Antibody recognition of ribosomal protein bS6

The target is small ribosomal subunit protein bS6 from Clostridium novyi.

Target sequence: MRNYETLFILNPSLDEEATKAAIEKFKGVIEKEGGVVENVDEWGRRKLAYPINKVNEGYYTLINFKANPELPRELERVFRITDGVMRFMVVNPEK

Starting antibody Fv, numbered sequentially along each chain: VH: EVQLVQSGAEVKKPGSSVKVSCKASGYTFSYHELSWVRQAPGQGLEWMGVINGFFAYINYAQKFQGRVTITADESTSTAYMELSSLRSEDTAVYYCARMGTLRKDSAHYWGQGTLVTVSS VL: NFMLTQPHSVSESPGKTVTISCTRSSGSIGSDYVQWYQQRPGSAPTTVIYENSKRASGVPDRFSGSIDSSSNSASLTISGLKTEDEADYYCQSLDVSTYTYVFGGGTKLTVL

Predicted starting complex, target first:
């Protein structure tokens, strides 16, 4: 297994319950695909330095996890199709 | 290897502006945040602000709010720091750094520094 | 924001052990990781310790970092002091509530 991180921004139009549900959804994708979630760091709501799709704030969350190299592609796929995800990136933090 | 290469030294007059560049290589520039830190002669390190252009966040130290502008060009992996209304007390070496909480085997990286001299 | 307070200077003889303290003024030292940087005269800082106690690549094992919740402080310990260790040392942490980076005032280490 390799170390990975993902940082993603959720639309602040999601209320607190919907925000938590989205985070749990992404954790669930990681675990379902054989990964291990090591840390969830919710940075919370922040003003954007520039608008993303006319939205001026975002809810930032960082997740550290271990996974096989195939898992990031599936997580990225789920990010792309999940309403409310404004930006994301999945990386190996050591590179 | 991770490298941060800064633009050369500058001499500026009071009241003017300076813009220092920091070209990054050897890592995923768009994922990581980059800070600007300065050091006046004989003084300690003073954090000025941080940017991540892809994730659209910037934060400035309160002391510099209104005078500093930090930008990034994702296509060239280059960050910029512009400081306006320069005074003699802004004479310092300006560093860019990939900073933050390190995870496991990661380490912070620093540019070579850029001396900015504000002549009275 | 909190402050990180370091002694202005410390000195010790070659071969001995020195400890540099970094005391956090408010909130817990354990709320975020502490980093330590070394800066030799005329040079850019380099990271020696990250995540409280992990050595950066190429840093000798005689450098160690720790935190102490009872004194709300972090410490950099250098054993087997060498003259090449003479430098300024800075601790640093993140204030997550404001997302600002906080540096200690720095400590000048003299090896006599």
């Amino acid at each position: 297994m390799r170390n990975y991180e993902t940082l993603f921004i959720l639309n602040p139009s999601l209320d607190e319950e919907a925000t938590k549900a989205a985070i749990e959804k992404f954790k669930g994708v990681i675990e379902k695909e054989g990964g291990v979630v090591e840390n969830v760091d919710e940075w919370g709501r922040r003003k954007l330095a520039y608008p993303i799709n006319k939205v001026n704030e975002g809810y930032y969350t960082l997740i550290n996890f271990k996974a096989n190299p195939e898992l990031p592609r599936e997580l990225e796929r789920v990010f792309r199709i999940t309403d409310g995800v404004m930006r994301f990136m999945v990386v190996n933090p050591e590179k | 290897e991770v490298q941060l290469v800064q633009s050369g030294a500058e001499v500026k007059k009071p009241g003017s502006s300076v813009k220092v560049s920091c070209k990054a290589s050897g890592y995923t520039f768009s994922y990581h945040e980059l800070s600007w830190v300065r050091q006046a002669p004989g003084q300690g390190l003073e954090w000025m602000g941080v940017i991540n252009g892809f994730f659209a966040y910037i934060n400035y130290a309160q002391k510099f709010q209104g005078r500093v502008t930090i930008t990034a060009d994702e296509s060239t992996s280059t960050a910029y720091m512009e400081l306006s209304s320069l005074r003699s007390e802004d004479t310092a070496v300006y560093y860019c750094a990939r900073m933050g909480t390190l995870r496991k085997d990661s380490a912070h990286y620093w540019g070579q520094g850029t001396l900015v001299t504000v002549s009275s | 924001n909190f402050m990180l307070t370091q002694p202005h200077s410390v000195s010790e003889s070659p071969g001995k052990t020195v400890t540099i303290s970094c005391t956090r003024s408010s909130g817990s030292i354990g709320s975020d990781y502490v980093q330590w940087y070394q800066q030799r005269p005329g040079s850019a800082p380099t990271t020696v310790i990250y995540e409280n106690s992990k050595r950066a690549s190429g840093v000798p094992d005689r450098f160690s970092g720790s935190i102490d919740s009872s004194s709300n402080s972090a410490s950099l310990t250098i054993s087997g002091l060498k003259t090449e260790d003479e430098a300024d040392y800075y601790c640093q942490s993140l204030d997550v509530s404001t997302y600002t980076y906080v540096f200690g005032g720095g400590t000048k280490l003299t090896v006599l």

All structures and binding outcomes described here are predicted by computation, not measured in a laboratory.

Trial 1. Light Y99R replaces a CDR-L3 tyrosine that rests against target W43. Predicted affinity increases greatly over the starting design, and the variant becomes the incumbent, the design on which further replacements are made. Arginine keeps the tryptophan contact and adds a salt bridge to target D41, while heavy A56 gains a backbone hydrogen bond to target Y60. The long, cationic side chain probably suits a site where an aromatic ring lies near a carboxylate.

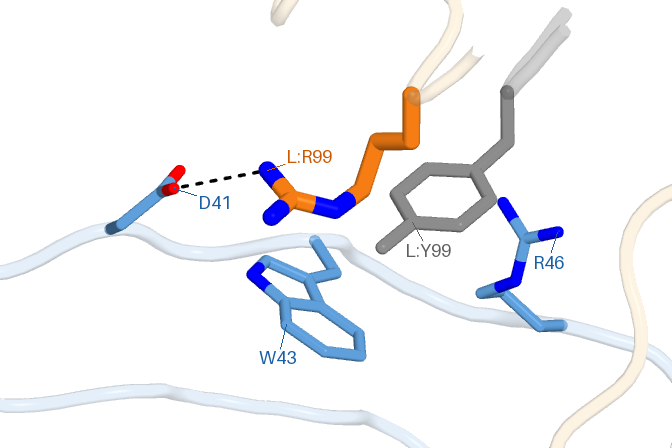
Light Y99R beside target D41, W43 and R46, with the old side chain gray, the new one orange and target residues blue. Here and below, any dashes link polar atoms that lie close in one sampled model; some don't hold up in repeat predictions, and the text doesn't count them.

Trial 2. Heavy F55E is paired with light R99L. The CDR-H2 phenylalanine lies against target L7, I9, R87, F88 and M89 and makes a backbone hydrogen bond to target Y60; the arginine holds target D41 and W43. The pair comes out far behind in the prediction and is dropped. No reliable binding geometry emerges. Both a charge on a largely nonpolar patch and a lost salt bridge could be costly, but this trial cannot separate them.

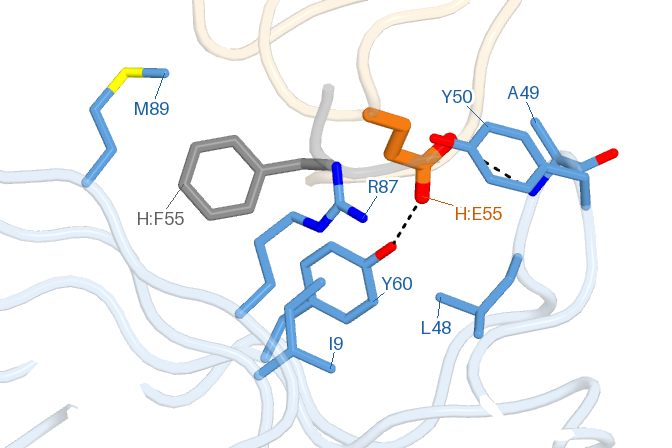
Heavy F55E with target I9, Y50, Y60, R87 and M89.

Trial 3. Heavy R103H accompanies light R99Y. The heavy arginine, in CDR-H3, touches target L62 and makes a backbone hydrogen bond to target E5; the light one engages target D41 and W43. By the model, this variant is much less likely to bind, so the incumbent stands. The antibody shifts: histidine still reaches target E5 and L62, but tyrosine only grazes target R46. Losing the light-chain anchor is a plausible cause, though histidine may contribute.

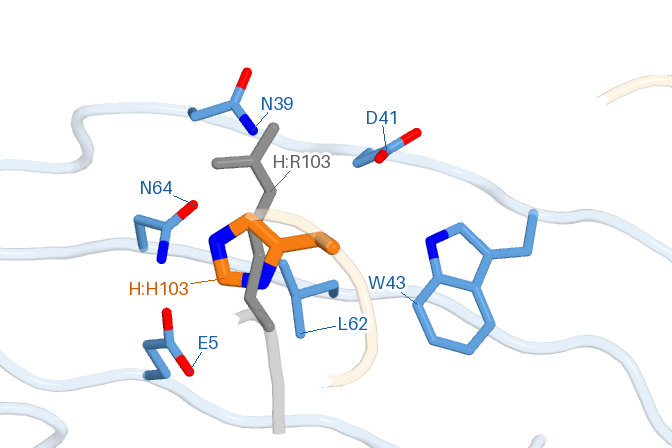
Heavy R103H with target E5, D41, W43 and L62.

Trial 4. Heavy F54L changes a CDR-H2 residue that lies against target R87 and M89 and forms backbone hydrogen bonds to target Y50 and R87. The replacement is predicted to destabilize the complex severely and is discarded. Leucine makes only glancing contact with those residues. Hydrophobicity alone seems insufficient here; the broad, flat ring probably fits the surface better than a branched side chain.

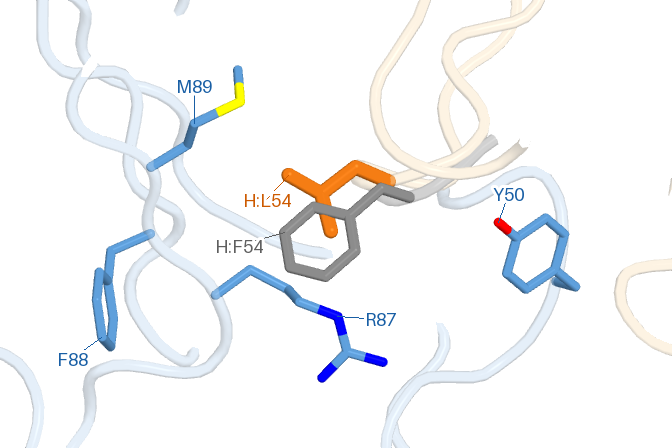
Heavy F54L beside target Y50, R87, F88 and M89.

Trial 5. Heavy Y31R, in CDR-H1, is combined with heavy G53Y, in CDR-H2. The original tyrosine touches target M89, and the glycine has a backbone hydrogen bond to target Y50. The combination comes out ahead in the prediction, and both replacements are kept. Arginine preserves the contact with target M89, while the new tyrosine retains the backbone bond and also settles against target Y50. This added aromatic contact may explain the gain, although neither replacement is tested alone.

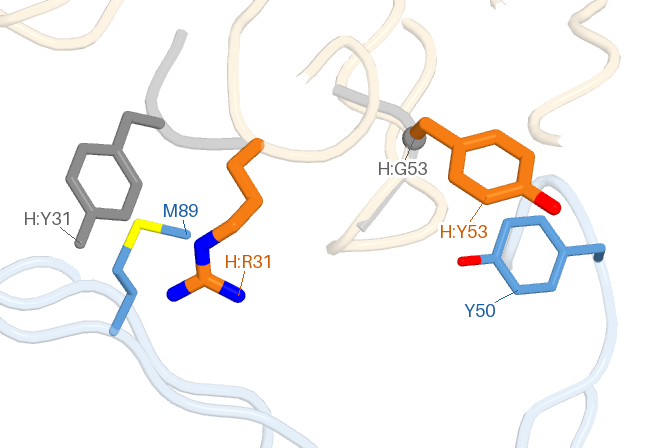
Heavy G53Y and heavy Y31R with target Y50 and M89.

Trial 6. Light R99G removes the side chain that pairs with target D41 and leans on target W43. Predicted affinity decreases sharply, and the incumbent keeps its arginine. Glycine has no persistent contact with the target. The loss of both interactions probably accounts for the result, perhaps compounded by a more flexible loop.

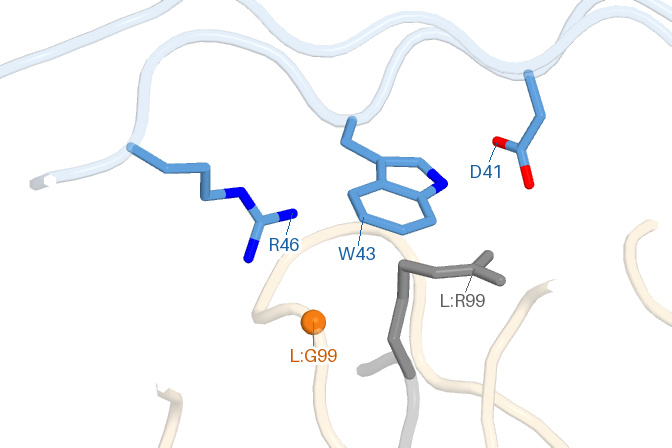
Light R99G beside target D41, W43 and R46.

Trial 7. Light R99Y, now on its own, puts the starting tyrosine back in place of the arginine at target D41 and W43. It falls far behind in the prediction and is not retained. Tyrosine still meets the tryptophan but cannot form the salt bridge, and heavy A56 and Y57 lose contacts with target Y60 and R46, respectively. Packing alone therefore appears inadequate at this position, which points to the importance of the charge.

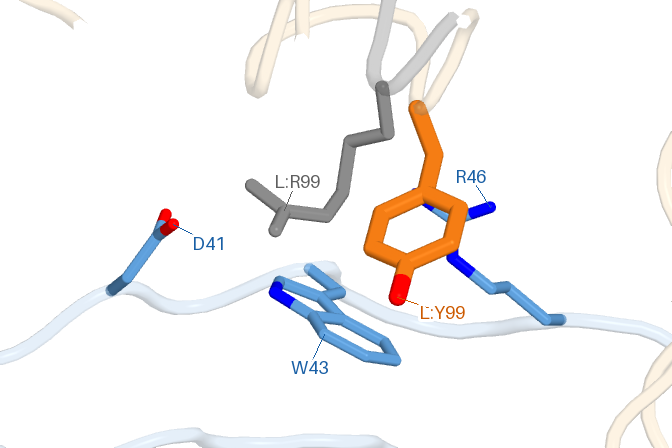
Light R99Y beside target D41, W43 and R46.

Trial 8. Heavy N52L replaces a CDR-H2 asparagine that has no lasting target contact. It is predicted to stabilize the complex and joins the incumbent. Leucine merely brushes target L7, while nearby heavy F54 regains a backbone hydrogen bond to target Y50, lost in trial 5, and gives up its contact with target M89. A nonpolar residue may help seat the loop, but these small changes do not clearly explain the improvement.

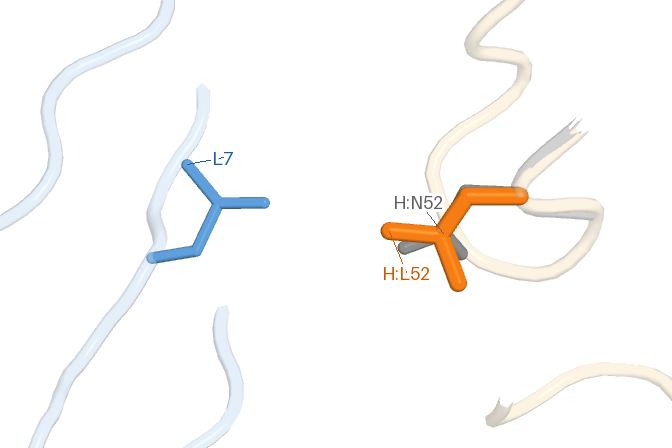
Heavy N52L near target L7.

Trial 9. Heavy T28I alters a CDR-H1 threonine that does not consistently touch the target. Predicted affinity is essentially unchanged, and the incumbent stays. Isoleucine finds no partner either, so its extra nonpolar surface presumably goes unused.

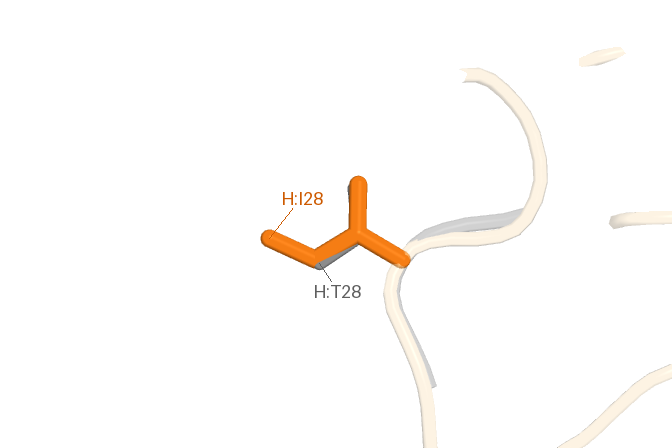
Heavy T28I, with no target residue near enough to draw.

Trial 10. Heavy K104L, in CDR-H3, comes with light V96K, in CDR-L3. Neither original residue has a stable target contact. Predicted affinity increases, and both replacements are carried forward. Leucine nestles against target E5, L7, L62 and V91 and forms a backbone hydrogen bond to that glutamate; the new lysine makes a salt bridge with target D41. Heavy R103 also gains a salt bridge to target E5, and heavy S106 a backbone bond to target P93. Each new side chain seems chemically matched to its surroundings, but their separate contributions are unknown.

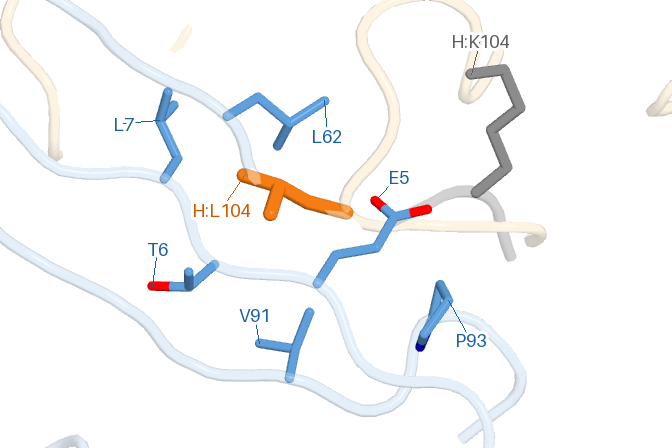
Heavy K104L with target E5, L7, L62, V91 and P93, the old binder superimposed on the new pose.

Trial 11. Heavy Y57V and light Y50T exchange tyrosines for smaller residues. The first tyrosine, in CDR-H2, contacts target W43, R46 and Y60; the second, in the framework, hydrogen-bonds to target E94. The model makes this variant less likely to bind, and it is set aside. Valine reaches only target Y60, threonine has no lasting contact, and several CDR-H2 backbone bonds to the target disappear. Shorter reach at either site could be responsible.

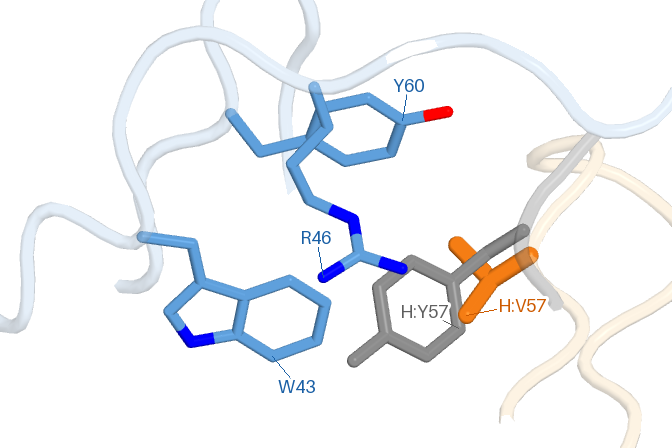
Heavy Y57V with target W43, R46 and Y60.

Trial 12. Heavy N59W is tested with heavy R103K. The CDR-H2 asparagine hydrogen-bonds to target R46, while the arginine touches target L62 and forms a salt bridge with target E5. Together they are predicted to destabilize the complex, and neither is kept. Tryptophan lies against target R46 without the hydrogen bond, and lysine makes only a backbone bond to target E5. Either loss may matter, and conserving the positive charge does not conserve the salt bridge here.

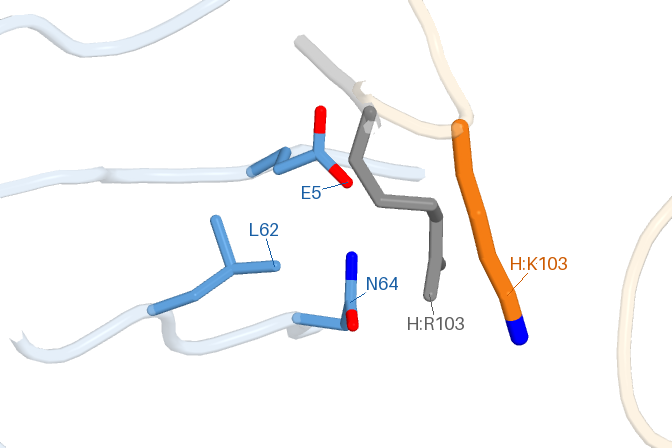
Heavy R103K with target E5, L62 and N64.

Trial 13. Heavy F55E, this time alone, replaces the ring that covers target L7, I9, R87, F88 and M89. The prediction is about level with the incumbent, which remains in place. Glutamate keeps only the contact with target L7 and the backbone bond to target Y60, while heavy L52 now meets target W43. The contacts do not explain why so much packing is dispensable. The result casts suspicion on light R99L in trial 2, although the incumbent has changed since then.

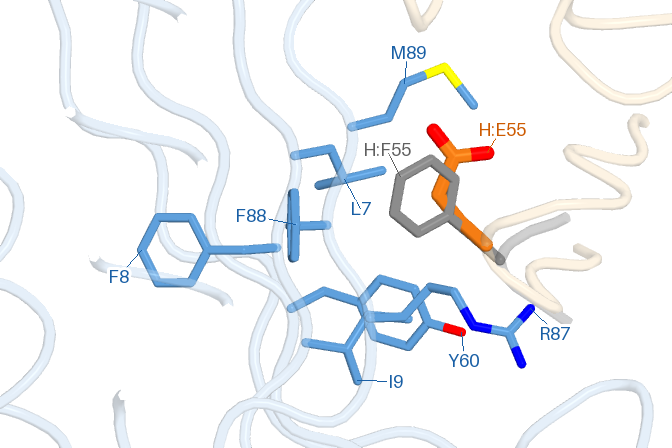
Heavy F55E with target L7, I9, Y60, R87, F88 and M89.

Trial 14. Heavy R103K and heavy L104P change adjacent CDR-H3 residues. Both originals contact target E5 and L62, and the leucine also reaches target L7 and V91. Predicted affinity decreases, so the incumbent holds. The new residues leave this patch and only skim the target's C-terminal stretch around P93. Proline restricts the backbone and lacks an amide hydrogen, so it may reshape the loop, but its effect cannot be separated from that of lysine.

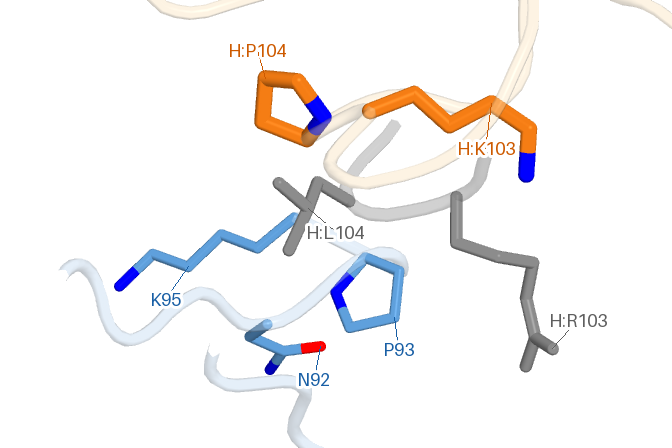
Heavy L104P and heavy R103K near target N92, P93 and K95, the old binder superimposed on the new pose.

Trial 15. Heavy I58L swaps isomers at a CDR-H2 position that touches target A49 and makes a backbone hydrogen bond to target R46. By the model, binding is about equally likely, and isoleucine stays. Leucine reproduces both interactions, suggesting that the position of the branch matters little.

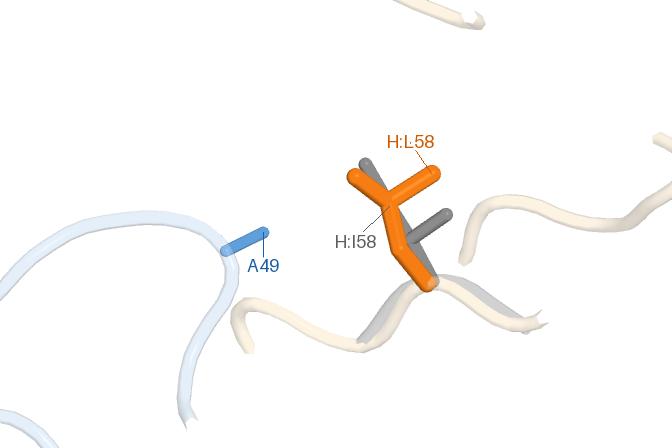
Heavy I58L beside target A49.

Trial 16. Light K96Y replaces the lysine that forms a salt bridge with target D41. The variant comes out behind in the prediction and is dropped. Tyrosine rests against that aspartate and hydrogen-bonds to it and to target N39. Elsewhere, heavy R103 loses its salt bridge to target E5, and heavy S106 its backbone bond to target P93. Neutral hydrogen bonds appear to be a poor substitute for charge pairing at this site.

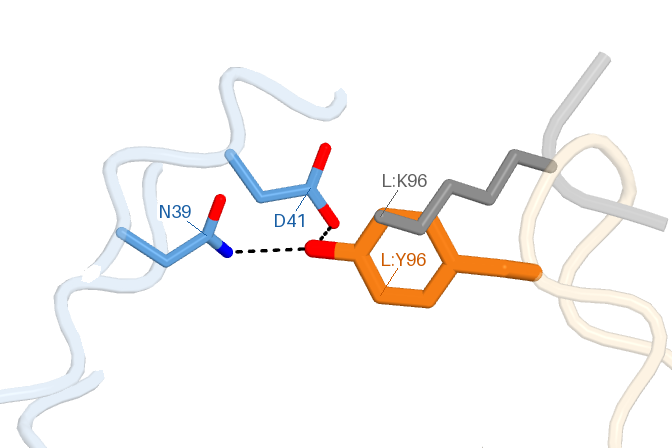
Light K96Y with target N39 and D41.

Trial 17. Heavy I58E is combined with heavy S106K. The isoleucine contacts target R46 and A49, and the CDR-H3 serine hydrogen-bonds to target P93 and E94. Predicted affinity hardly moves, and the incumbent is retained. Glutamate preserves the isoleucine's interactions, while lysine lies along target E94 and K95 and bonds to the former's backbone. Both positions seem tolerant, although opposing effects could be cancelling.

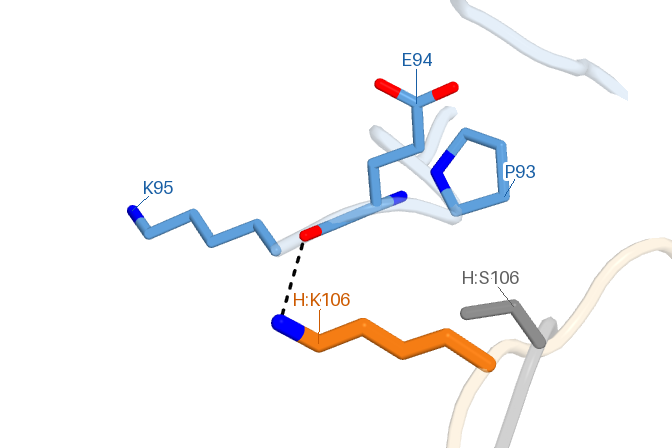
Heavy S106K with target P93, E94 and K95.

Trial 18. Heavy F54L is paired with light S31A. The phenylalanine lies against target R87 and M89, with backbone bonds to target Y50 and R87; the CDR-L1 serine has no regular target partner. The pair is predicted to destabilize the complex and is not adopted. Leucine keeps the backbone bonds but loses the packing, and alanine remains unengaged. Taken with trial 4, this suggests that the missing ring is the main cost.

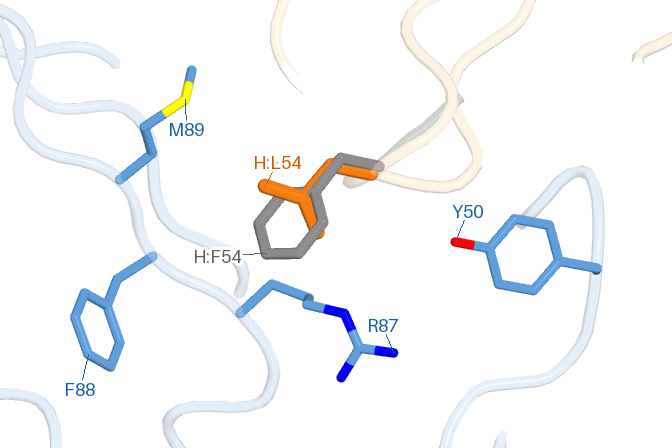
Heavy F54L with target Y50, R87, F88 and M89.

The best design overall is the incumbent from trial 10, carrying heavy Y31R, N52L, G53Y and K104L together with light V96K and Y99R. It comes out far ahead of the starting antibody in the prediction, and its interface is modelled with confidence.

Final sequence: VH: EVQLVQSGAEVKKPGSSVKVSCKASGYTFSRHELSWVRQAPGQGLEWMGVILYFFAYINYAQKFQGRVTITADESTSTAYMELSSLRSEDTAVYYCARMGTLRLDSAHYWGQGTLVTVSS VL: NFMLTQPHSVSESPGKTVTISCTRSSGSIGSDYVQWYQQRPGSAPTTVIYENSKRASGVPDRFSGSIDSSSNSASLTISGLKTEDEADYYCQSLDKSTRTYVFGGGTKLTVL

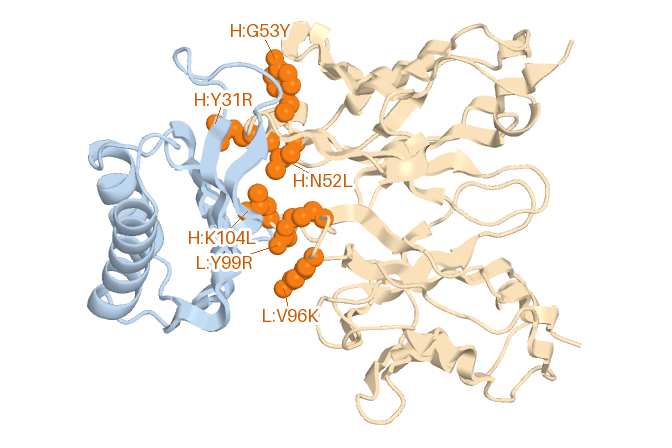
The final complex, with the target pale blue, the binder pale orange and side chains that differ from the start shown as orange spheres.

Against this target, the predictions favor positive charges aimed at exposed acidic residues, combined with aromatic and aliphatic packing across the strands. The clearest preference is for arginine at light 99, which engages both target D41 and W43, supported by lysine at light 96 on the same aspartate. In CDR-H3, the favored arrangement has arginine at heavy 103 pairing with target E5 and leucine at heavy 104 covering target L7, L62 and V91, although that evidence comes from paired replacements.

In CDR-H2, the predictions favor phenylalanine at heavy 54, against target R87 and M89, and leucine over asparagine at heavy 52. Paired trials also support tyrosine at heavy 53 beside target Y50, tyrosine at heavy 57 beside target W43, R46 and Y60, and hydrogen bonds from heavy N59 to target R46 and from light Y50 to target E94. Heavy 28 and 58 tolerate the replacements tried, as does heavy 55 in the final design despite its extensive contacts.

The changes to avoid, by the model, are removing the positive charge at light 96 or 99 and trading the ring at heavy 54 for leucine. With less certainty, the predictions also disfavor shortening heavy Y57 and light Y50, replacing heavy R103, and placing proline at heavy 104.